Biochemist: The target is a rhodanese-like domain-containing protein from Giardia intestinalis.

Target sequence: MTFKRIQPQELDALTSTSNRFVVIDVRDDDYDTGGHYKGSVNIPVGDILDGRKDVMEMLDRYDLIVCYCMLSQQRGPAAARSLCSAFPQKKIYVVTGGFTAMLEYYGPLGRIVGCPVESK

Starting antibody Fv, numbered sequentially along each chain: VH: QVQLQQSGAELVKPGASVKLSCTPSGFTFTSGRIQWVKQRPEQGLEWIGRIRPRRGRTKYDPKFQGKATITADTSSNTAYLQLSSLTSEDTAVYYCASNPKKSIPTPTGVYWGQGTTVTVSS VL: DIEMTQSPSSLGVSVGEKVTMSCKSSQNEDYLPYYFAKEAWYQQKPGQSPKLLIYWEFFKASGVPDRFTGTGSGTDFTLTISSVKAEDLAVYYCQQTEDGLATFGAGTKLELK

Modelled complex:
Amino acid sequence: MTFKRIQPQELDALTSTSNRFVVIDVRDDDYDTGGHYKGSVNIPVGDILDGRKDVMEMLDRYDLIVCYCMLSQQRGPAAARSLCSAFPQKKIYVVTGGFTAMLEYYGPLGRIVGCPVESK
Amino acid sequence: QVQLQQSGAELVKPGASVKLSCTPSGFTFTSGRIQWVKQRPEQGLEWIGRIRPRRGRTKYDPKFQGKATITADTSSNTAYLQLSSLTSEDTAVYYCASNPKKSIPTPTGVYWGQGTTVTVSS
Amino acid sequence: DIEMTQSPSSLGVSVGEKVTMSCKSSQNEDYLPYYFAKEAWYQQKPGQSPKLLIYWEFFKASGVPDRFTGTGSGTDFTLTISSVKAEDLAVYYCQQTEDGLATFGAGTKLELK
């Protein structure tokens, strides 16, 4: 199965369709640069690619998994492909433009924890 | 085998400063996180803060801002906790704790040091 | 900032009893869609350093006996010891980590009757 892509502004509509969803920030050493999406959980991409047992067992609790990294060009898609292989029945998404795009859209809305530009 | 070795007990005067050390073994200093926890006599655990060794980034509980300074010296593979302007409220055991995993953040204390007793006496 | 309210503060038990203790986070439940919490339980025996028992609400740390079980729902977390042994007499602390800050509960002291 392949993952799907969504734009940052589509996240609310997507997640409202599920009672069991998780947004994962798959950044590693660069995690929390510029902040992170409110409610997201950091699971570095390496742990997903390695199939770390506790990570995969926790993720198995969700029917919708949304991934992002900094730009969603490398790590986000890699995590999503691995998750599609491990969970062929789950809905797996990658946020287009990654955290950078999410910061631009959600930063002014107060939905980025640790945002470097505070709302006045 | 991961082990955290802490410096010995300290008896210090009010108003002074003290610097405690924590030296991990069994992992690369730059691949782990060192965290500090305070425990007053017969009281609970209080998280002070932590340092990420890679770039020396720190984070503190607001209660310890201005009281505690966490540093690291990569050449000696040692983390430090400095406490300033000591009062009787600072009399406690101080633990360092580590999560040496370089991938996913785990909870604060997978491995713990033996603790360092600091006694502030008039 | 998160506060962790832990109860009871102490608990008297006999060997072989089932024990349950709880911890409640002050985090706003309206912000918490269905995600796992970075919540943990620690055991501290007299004169010893704390020891990690449970992480991410319910995963056992290495070497933790099967009689220890963590559960959680939203901001409510529970540690259960299915059949207490004398070696389980300790103070138990919950902890939650959010946004790089960690907060401990006040502790639950487990004592023999």

All structures and binding effects here are computed predictions; none is measured.

Might the first trial, L:F36D in the light chain, be expected to bind more poorly?

Structural biologist: Yes, poorer binding is expected. In CDR-L1, L:Phe36 lies against the target's Val41 and Met58, and its backbone hydrogen-bonds to Tyr62. The aspartate variant has no reliable pose; perhaps this interface cannot spare the ring's hydrophobic contact. The starting design remains the parent sequence.

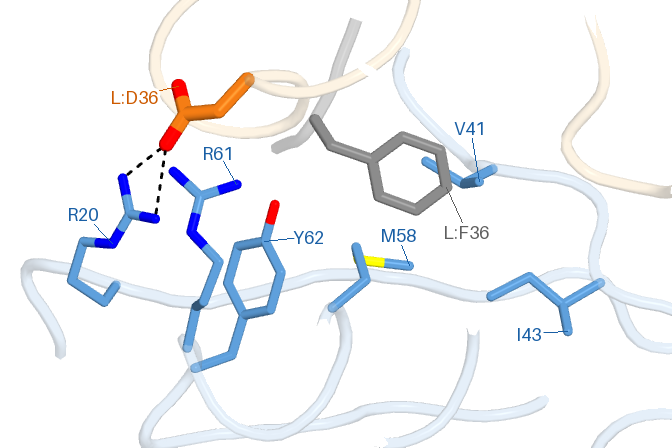
L:F36D near target Val41, Met58 and Tyr62, with the old side chain gray, the new one orange and target residues blue. Here and below, any dashes link polar atoms that lie close in one sampled model; a bond that most other predictions lack is treated as absent in the text.

Biochemist: Does combining heavy-chain H:I104V with L:Y31N, L:Y34M and L:Y55G outperform the parent sequence?

Structural biologist: No, it is predicted to underperform badly. Before mutation, H:Ile104 in CDR-H3 rests on target Ile43, Pro44 and Arg52. L:Tyr31 meets Lys38, L:Tyr34 grazes Tyr62, and framework L:Tyr55 hydrogen-bonds to Asp54. All four side chains shrink, plausibly costing contact area, but no pose is dependable and no single culprit emerges.

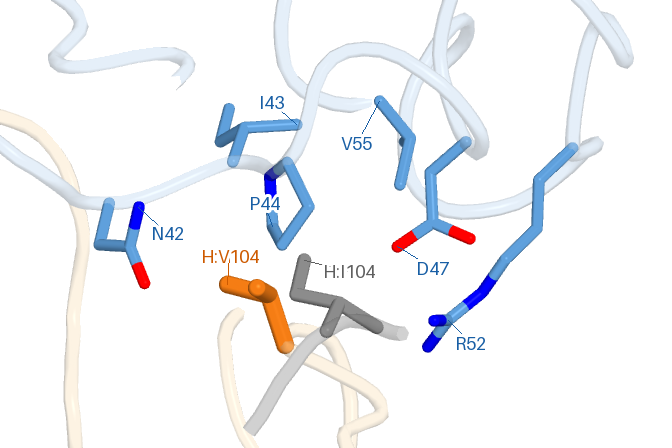
H:I104V overlaid on the earlier pose, near target Ile43, Pro44 and Arg52.

Biochemist: What would you expect L:Y34N with L:A37F to do to binding?

Structural biologist: Probably strengthen it. L:Ala37 has no stable contact, whereas L:Phe37 nestles among target Val41, Ile43, Met58, Leu59 and Tyr62. L:Asn34 only brushes Val22 and Tyr62. Covering that hydrophobic patch is a likely explanation, though neither mutation is tested alone. Both enter the parent sequence.

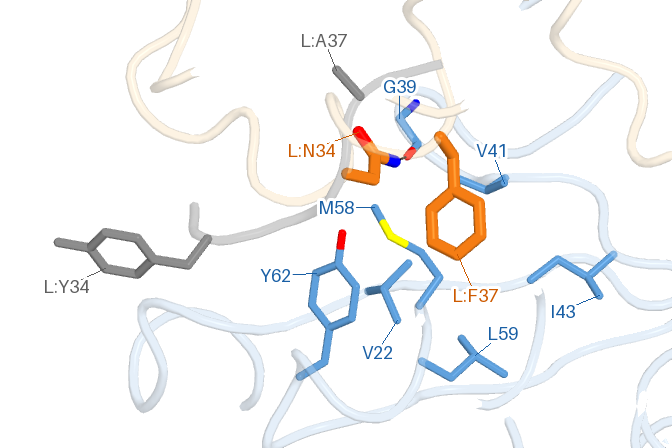
L:Y34N and L:A37F near target Val41, Ile43, Met58 and Tyr62, with the old binder overlaid on the new pose.

Biochemist: Where does L:P33N land relative to the parent sequence?

Structural biologist: On par, by prediction. L:Pro33 in CDR-L1 now just skims target Phe21. Asparagine sits against that residue and hydrogen-bonds to its backbone, while its own backbone bonds to Tyr62. The added contacts bring no clear gain, and proline stays.

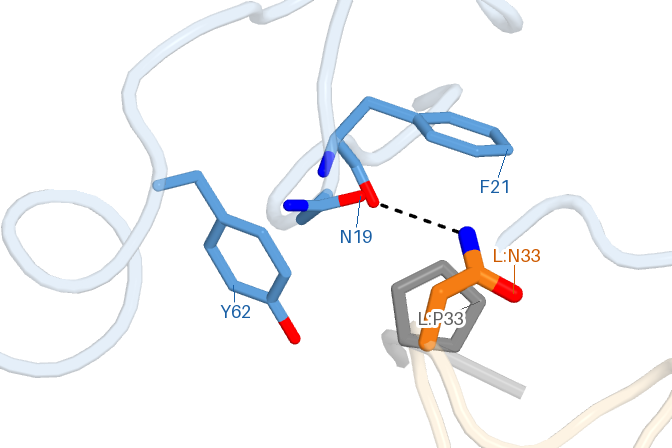
L:P33N beside target Phe21 and Tyr62.

Biochemist: Would H:P105L with L:F36D hurt the binder's grip?

Structural biologist: Yes, predicted binding weakens sharply. H:Pro105 lightly touches target Asn42, and L:Phe36 leans on Met58. The variant cannot be placed confidently. Losing proline may loosen CDR-H3, but that effect is inseparable from losing the ring.

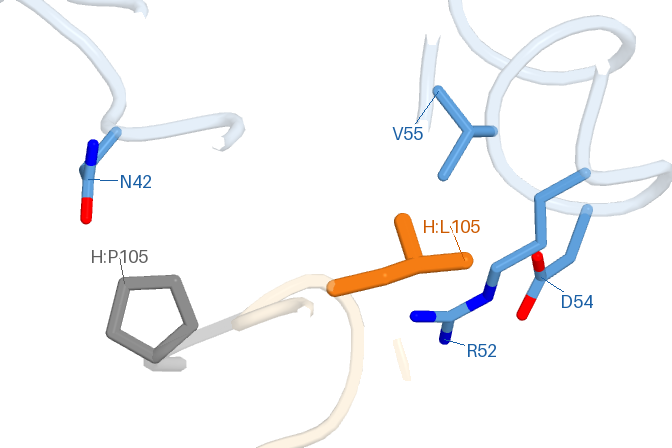
H:P105L overlaid on the earlier pose, near target Asn42 and Arg52.

Biochemist: Might H:K102L, H:I104L, L:N34M and L:F59W together bind more poorly?

Structural biologist: Yes, far poorer binding is expected. H:Lys102 bonds through its backbone to target Arg52, while H:Ile104 and L:Asn34 make only glancing contacts. L:Phe59 in CDR-L2 covers helical Asp54, Glu57 and Met58. Tryptophan might crowd that helix, but without a trustworthy pose the cause stays open.

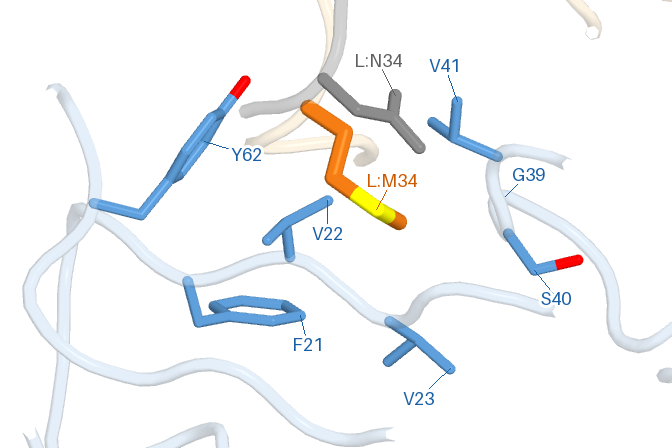
L:N34M near target Val22, Val41 and Tyr62.

Biochemist: Is it fair to say H:T58A with L:F59L beats the parent sequence?

Structural biologist: No, it falls short in the prediction. H:Thr58 in CDR-H2 has no lasting contact, nor does alanine. L:Leu59 retains target Asp54 and Glu57 but loses Met58. The pose shifts: L:Trp56 leaves Asp54 and Val55 for Val41, and L:Glu57 forms a salt bridge with Arg61. I infer that phenylalanine seats the loop better, though the mutations come as a pair.

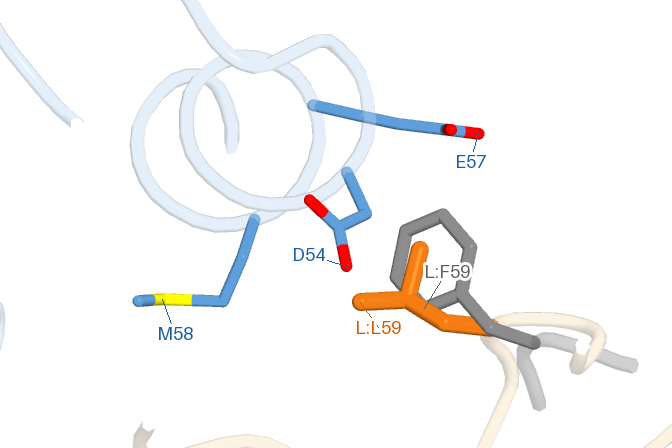
L:F59L beside target Asp54, Glu57 and Met58.

Biochemist: What should H:I104S do to binding strength, if anything?

Structural biologist: Probably nothing. Isoleucine by now only grazes target Asp47 and Arg52, and serine is similarly loose against Asn42, Ile43 and Arg52. Hydrophobic bulk seems dispensable here. The parent sequence is unchanged.

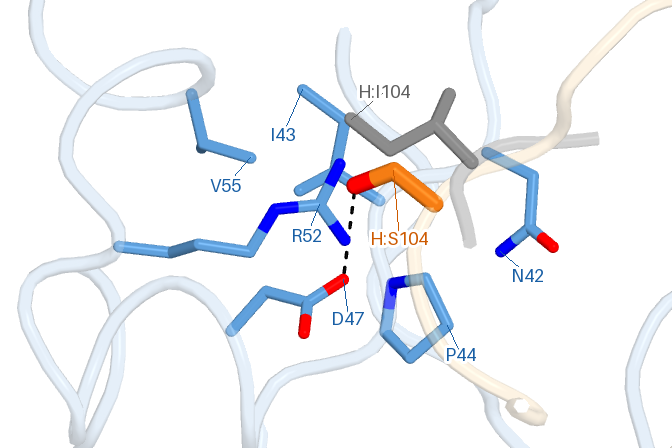
H:I104S near target Asn42, Ile43, Asp47 and Arg52.

Biochemist: Where does the combination of L:N34Q, L:F36L, L:F37N and L:Y55L land?

Structural biologist: Far below the parent sequence in predicted binding, with no credible pose. Besides altering the lightly engaged L:Asn34, it removes three rings: L:Phe36 from target Met58, L:Phe37 from the hydrophobic patch and L:Tyr55 from Asp54. Any of these losses could contribute.

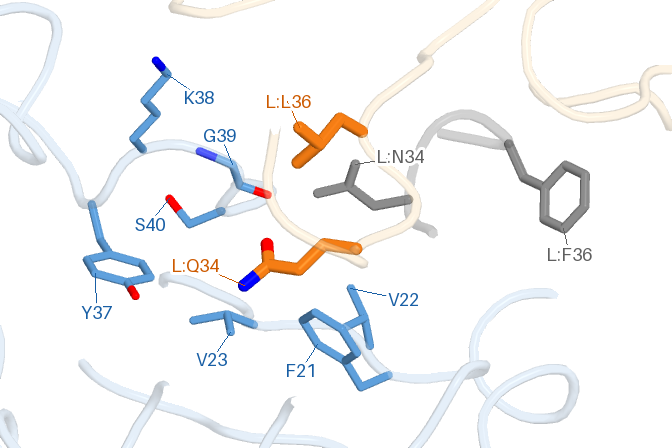
L:N34Q and L:F36L overlaid on the earlier pose, near target Phe21, Val22 and Gly39.

Biochemist: Would L:Y55N alone hurt the grip?

Structural biologist: Yes, severely, according to the prediction. L:Tyr55 both presses against target Asp54 and hydrogen-bonds to it, and the variant's pose is uncertain. Asparagine can donate hydrogen bonds too, but presumably lacks the reach and the ring. Both earlier trials replacing this tyrosine also fare very poorly.

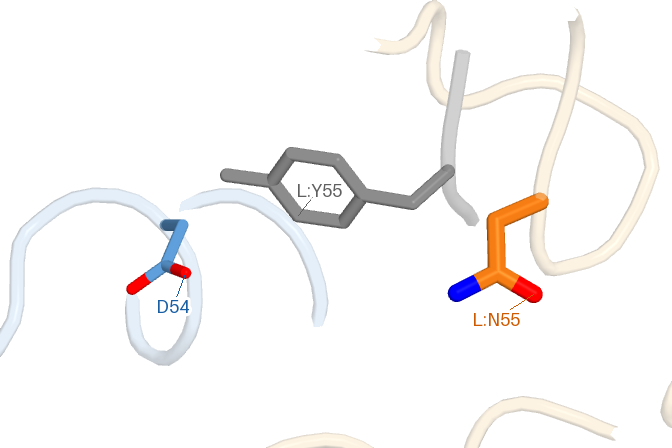
L:Y55N beside target Asp54.

Biochemist: Might H:I104S, L:P33N, L:F36D and L:E57L together be expected to bind more poorly?

Structural biologist: No, they should bind far better, and all four join the parent sequence. L:Asp36 keeps phenylalanine's contact with target Met58, adding a salt bridge to Arg61 and a hydrogen bond to Tyr62. H:Ser104 now hydrogen-bonds to target Arg52, and L:Asn33 settles against Phe21. L:Leu57, like the glutamate, has no persistent contact. Elsewhere, H:Arg52 gains a salt bridge to target Asp32.

Separately, two of these mutations look neutral, and L:F36D looks harmful in earlier settings. Context evidently matters: perhaps aspartate pays off only when its surroundings position it beside Arg61. No single mutation can take the credit.

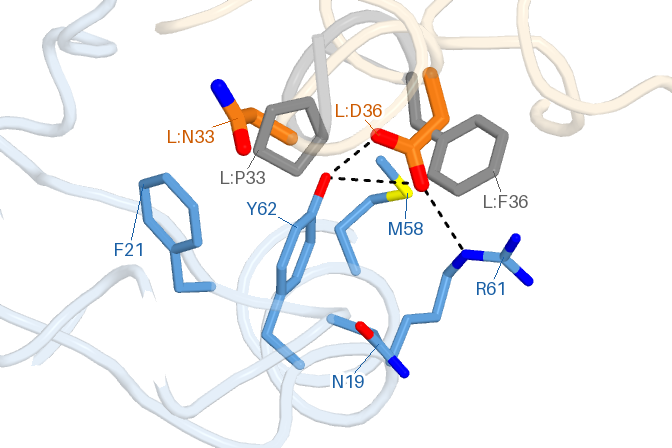
L:F36D and L:P33N near target Phe21, Met58, Arg61 and Tyr62.

Biochemist: Does L:W56Y with L:F58N outperform this parent sequence?

Structural biologist: No, it is predicted to underperform. In CDR-L2, L:Trp56 spans target Asp54, Val55 and Met58; tyrosine gives up Val55 and bonds to Arg52. L:Phe58 lies over Met58 and Arg61; asparagine offers just a hydrogen bond to Arg61. H:Pro105 and L:Tyr31 gain contacts, but heavy-chain links to Asp32 and Thr33 vanish. The new bonds apparently cannot replace broad aromatic packing.

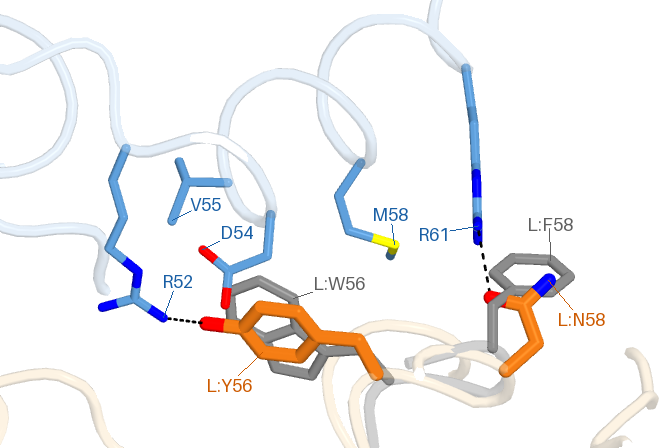
L:W56Y and L:F58N near target Arg52, Val55, Met58 and Arg61.

Biochemist: What do you expect from H:S104G with L:D99Y?

Structural biologist: Probably weaker binding. Glycine loses serine's hydrogen bond to target Arg52. In CDR-L3, tyrosine keeps aspartate's contact with Val113 and adds Lys38, yet the heavy-chain links to Asp32 and Thr33 again disappear. Those losses may outweigh the extra packing, whichever mutation causes them.

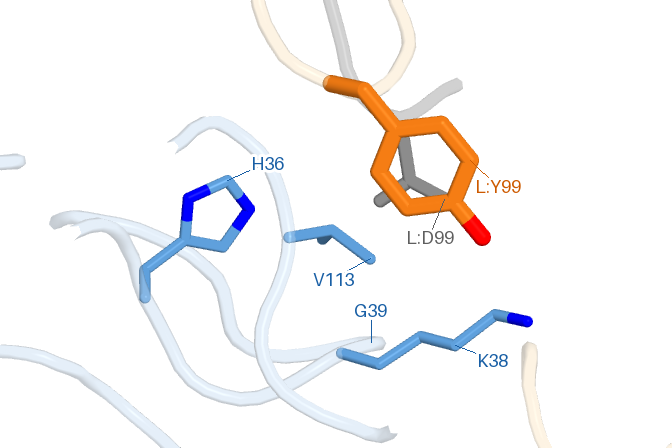
L:D99Y near target Lys38 and Val113.

Biochemist: Where does a variant with H:R57F, L:D36Q, L:F37K and L:F59Y land?

Structural biologist: Far below the parent sequence, by prediction, and no convincing pose emerges. H:Arg57 only brushes target Asp32, but L:Asp36 pairs with Arg61, L:Phe37 occupies the hydrophobic patch and L:Phe59 rests on the helix. Glutamine cannot form that salt bridge, and burying lysine is usually costly, so both are suspects.

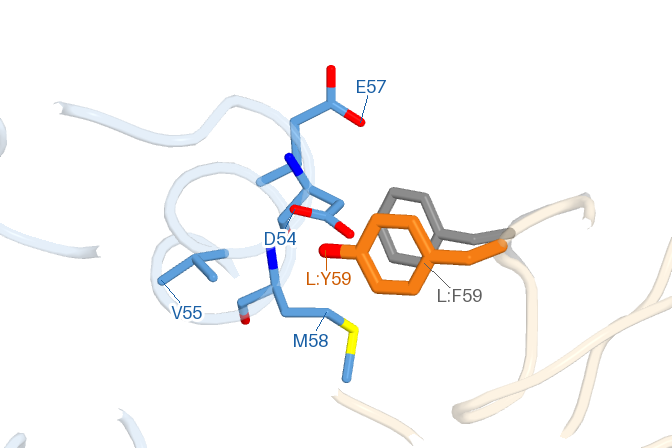
L:F59Y overlaid on the earlier pose, near target Asp54, Glu57 and Met58.

Biochemist: Would L:K38R hurt the grip?

Structural biologist: No, it should improve it. L:Lys38 in CDR-L1 makes no consistent contact, whereas arginine hydrogen-bonds to the backbone of target Gly39 and Ser40. Its guanidinium group, with several donors, likely suits this loop's carbonyls. L:Asp30 also gains a salt bridge to the target's own Lys38, and L:Tyr31 meets Gly39, although H:Arg52 loses Asp32. The mutation enters the parent sequence.

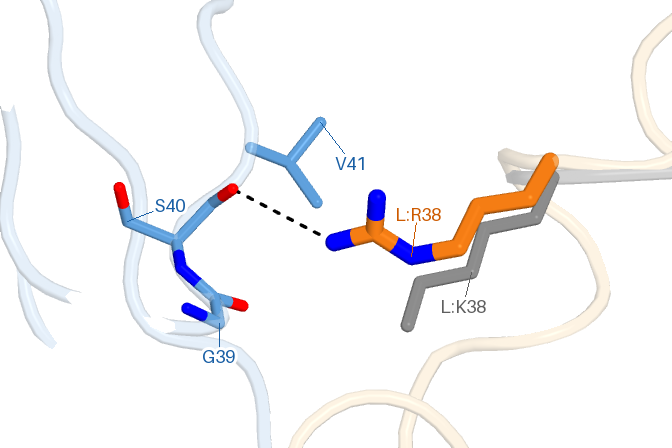
L:K38R beside target Gly39, Ser40 and Val41.

Biochemist: Might H:R33K, L:D30N, L:F58T and L:F59Y together bind more poorly?

Structural biologist: Yes, much poorer binding is expected. In CDR-H1, H:Lys33 loses arginine's faint contacts with target Tyr31 and Asn42. L:Asn30 forfeits the Lys38 salt bridge. L:Thr58 and L:Tyr59 hydrogen-bond to Arg61 and Glu57 respectively, but both abandon Met58. H:Ser104 gains Asn42, while L:Asp36 loses its bond to Tyr62 and L:Arg38 its bond to Ser40. Uncovering Met58 and losing the charge pair are plausible causes.

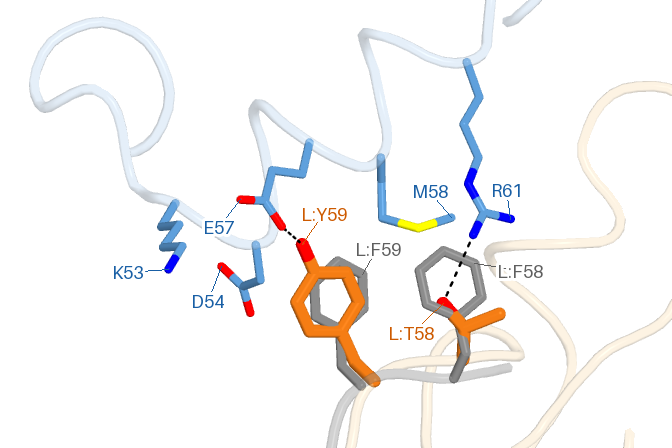
L:F59Y and L:F58T near target Glu57, Met58 and Arg61.

Biochemist: Which design is best overall?

Structural biologist: The one carrying H:I104S, L:P33N, L:Y34N, L:F36D, L:A37F, L:K38R and L:E57L. It has a confidently modelled interface and is predicted to bind far better than the start.

Final sequence: VH: QVQLQQSGAELVKPGASVKLSCTPSGFTFTSGRIQWVKQRPEQGLEWIGRIRPRRGRTKYDPKFQGKATITADTSSNTAYLQLSSLTSEDTAVYYCASNPKKSSPTPTGVYWGQGTTVTVSS VL: DIEMTQSPSSLGVSVGEKVTMSCKSSQNEDYLNNYDFREAWYQQKPGQSPKLLIYWLFFKASGVPDRFTGTGSGTDFTLTISSVKAEDLAVYYCQQTEDGLATFGAGTKLELK

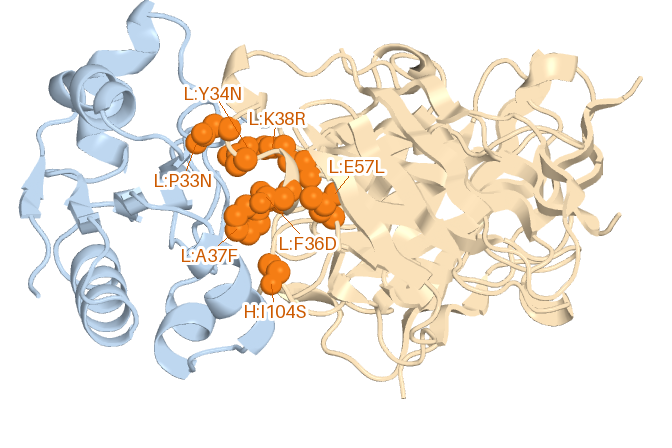
The final complex, with the target pale blue, the binder pale orange and side chains differing from the start as orange spheres.

Biochemist: What does this target want from a binder?

Structural biologist: The predictions favor an aromatic core, supplied by the light chain. L:Phe37 covers target Val41, Ile43, Met58 and Tyr62, while L:Trp56, L:Phe58 and L:Phe59 converge on helical Met58. L:Tyr55 supplies a long-reaching hydrogen bond to Asp54.

Around that core, they favor matched polar groups: L:Arg38 for the Gly39 and Ser40 backbone, L:Asp30 for Lys38 and, given suitable neighbors, L:Asp36 for Arg20 and Arg61. L:Asn33 and L:Asn34 also bond to target backbone. On the heavy chain, H:Ser104 meets target Arg52, and CDR-H2 arginines engage Asp29 and Tyr31.

They argue against shortening L:Tyr55 and, less firmly because those mutations come in groups, against making L:Phe37 polar or trading the CDR-L2 rings' hold on Met58 for extra hydrogen bonds.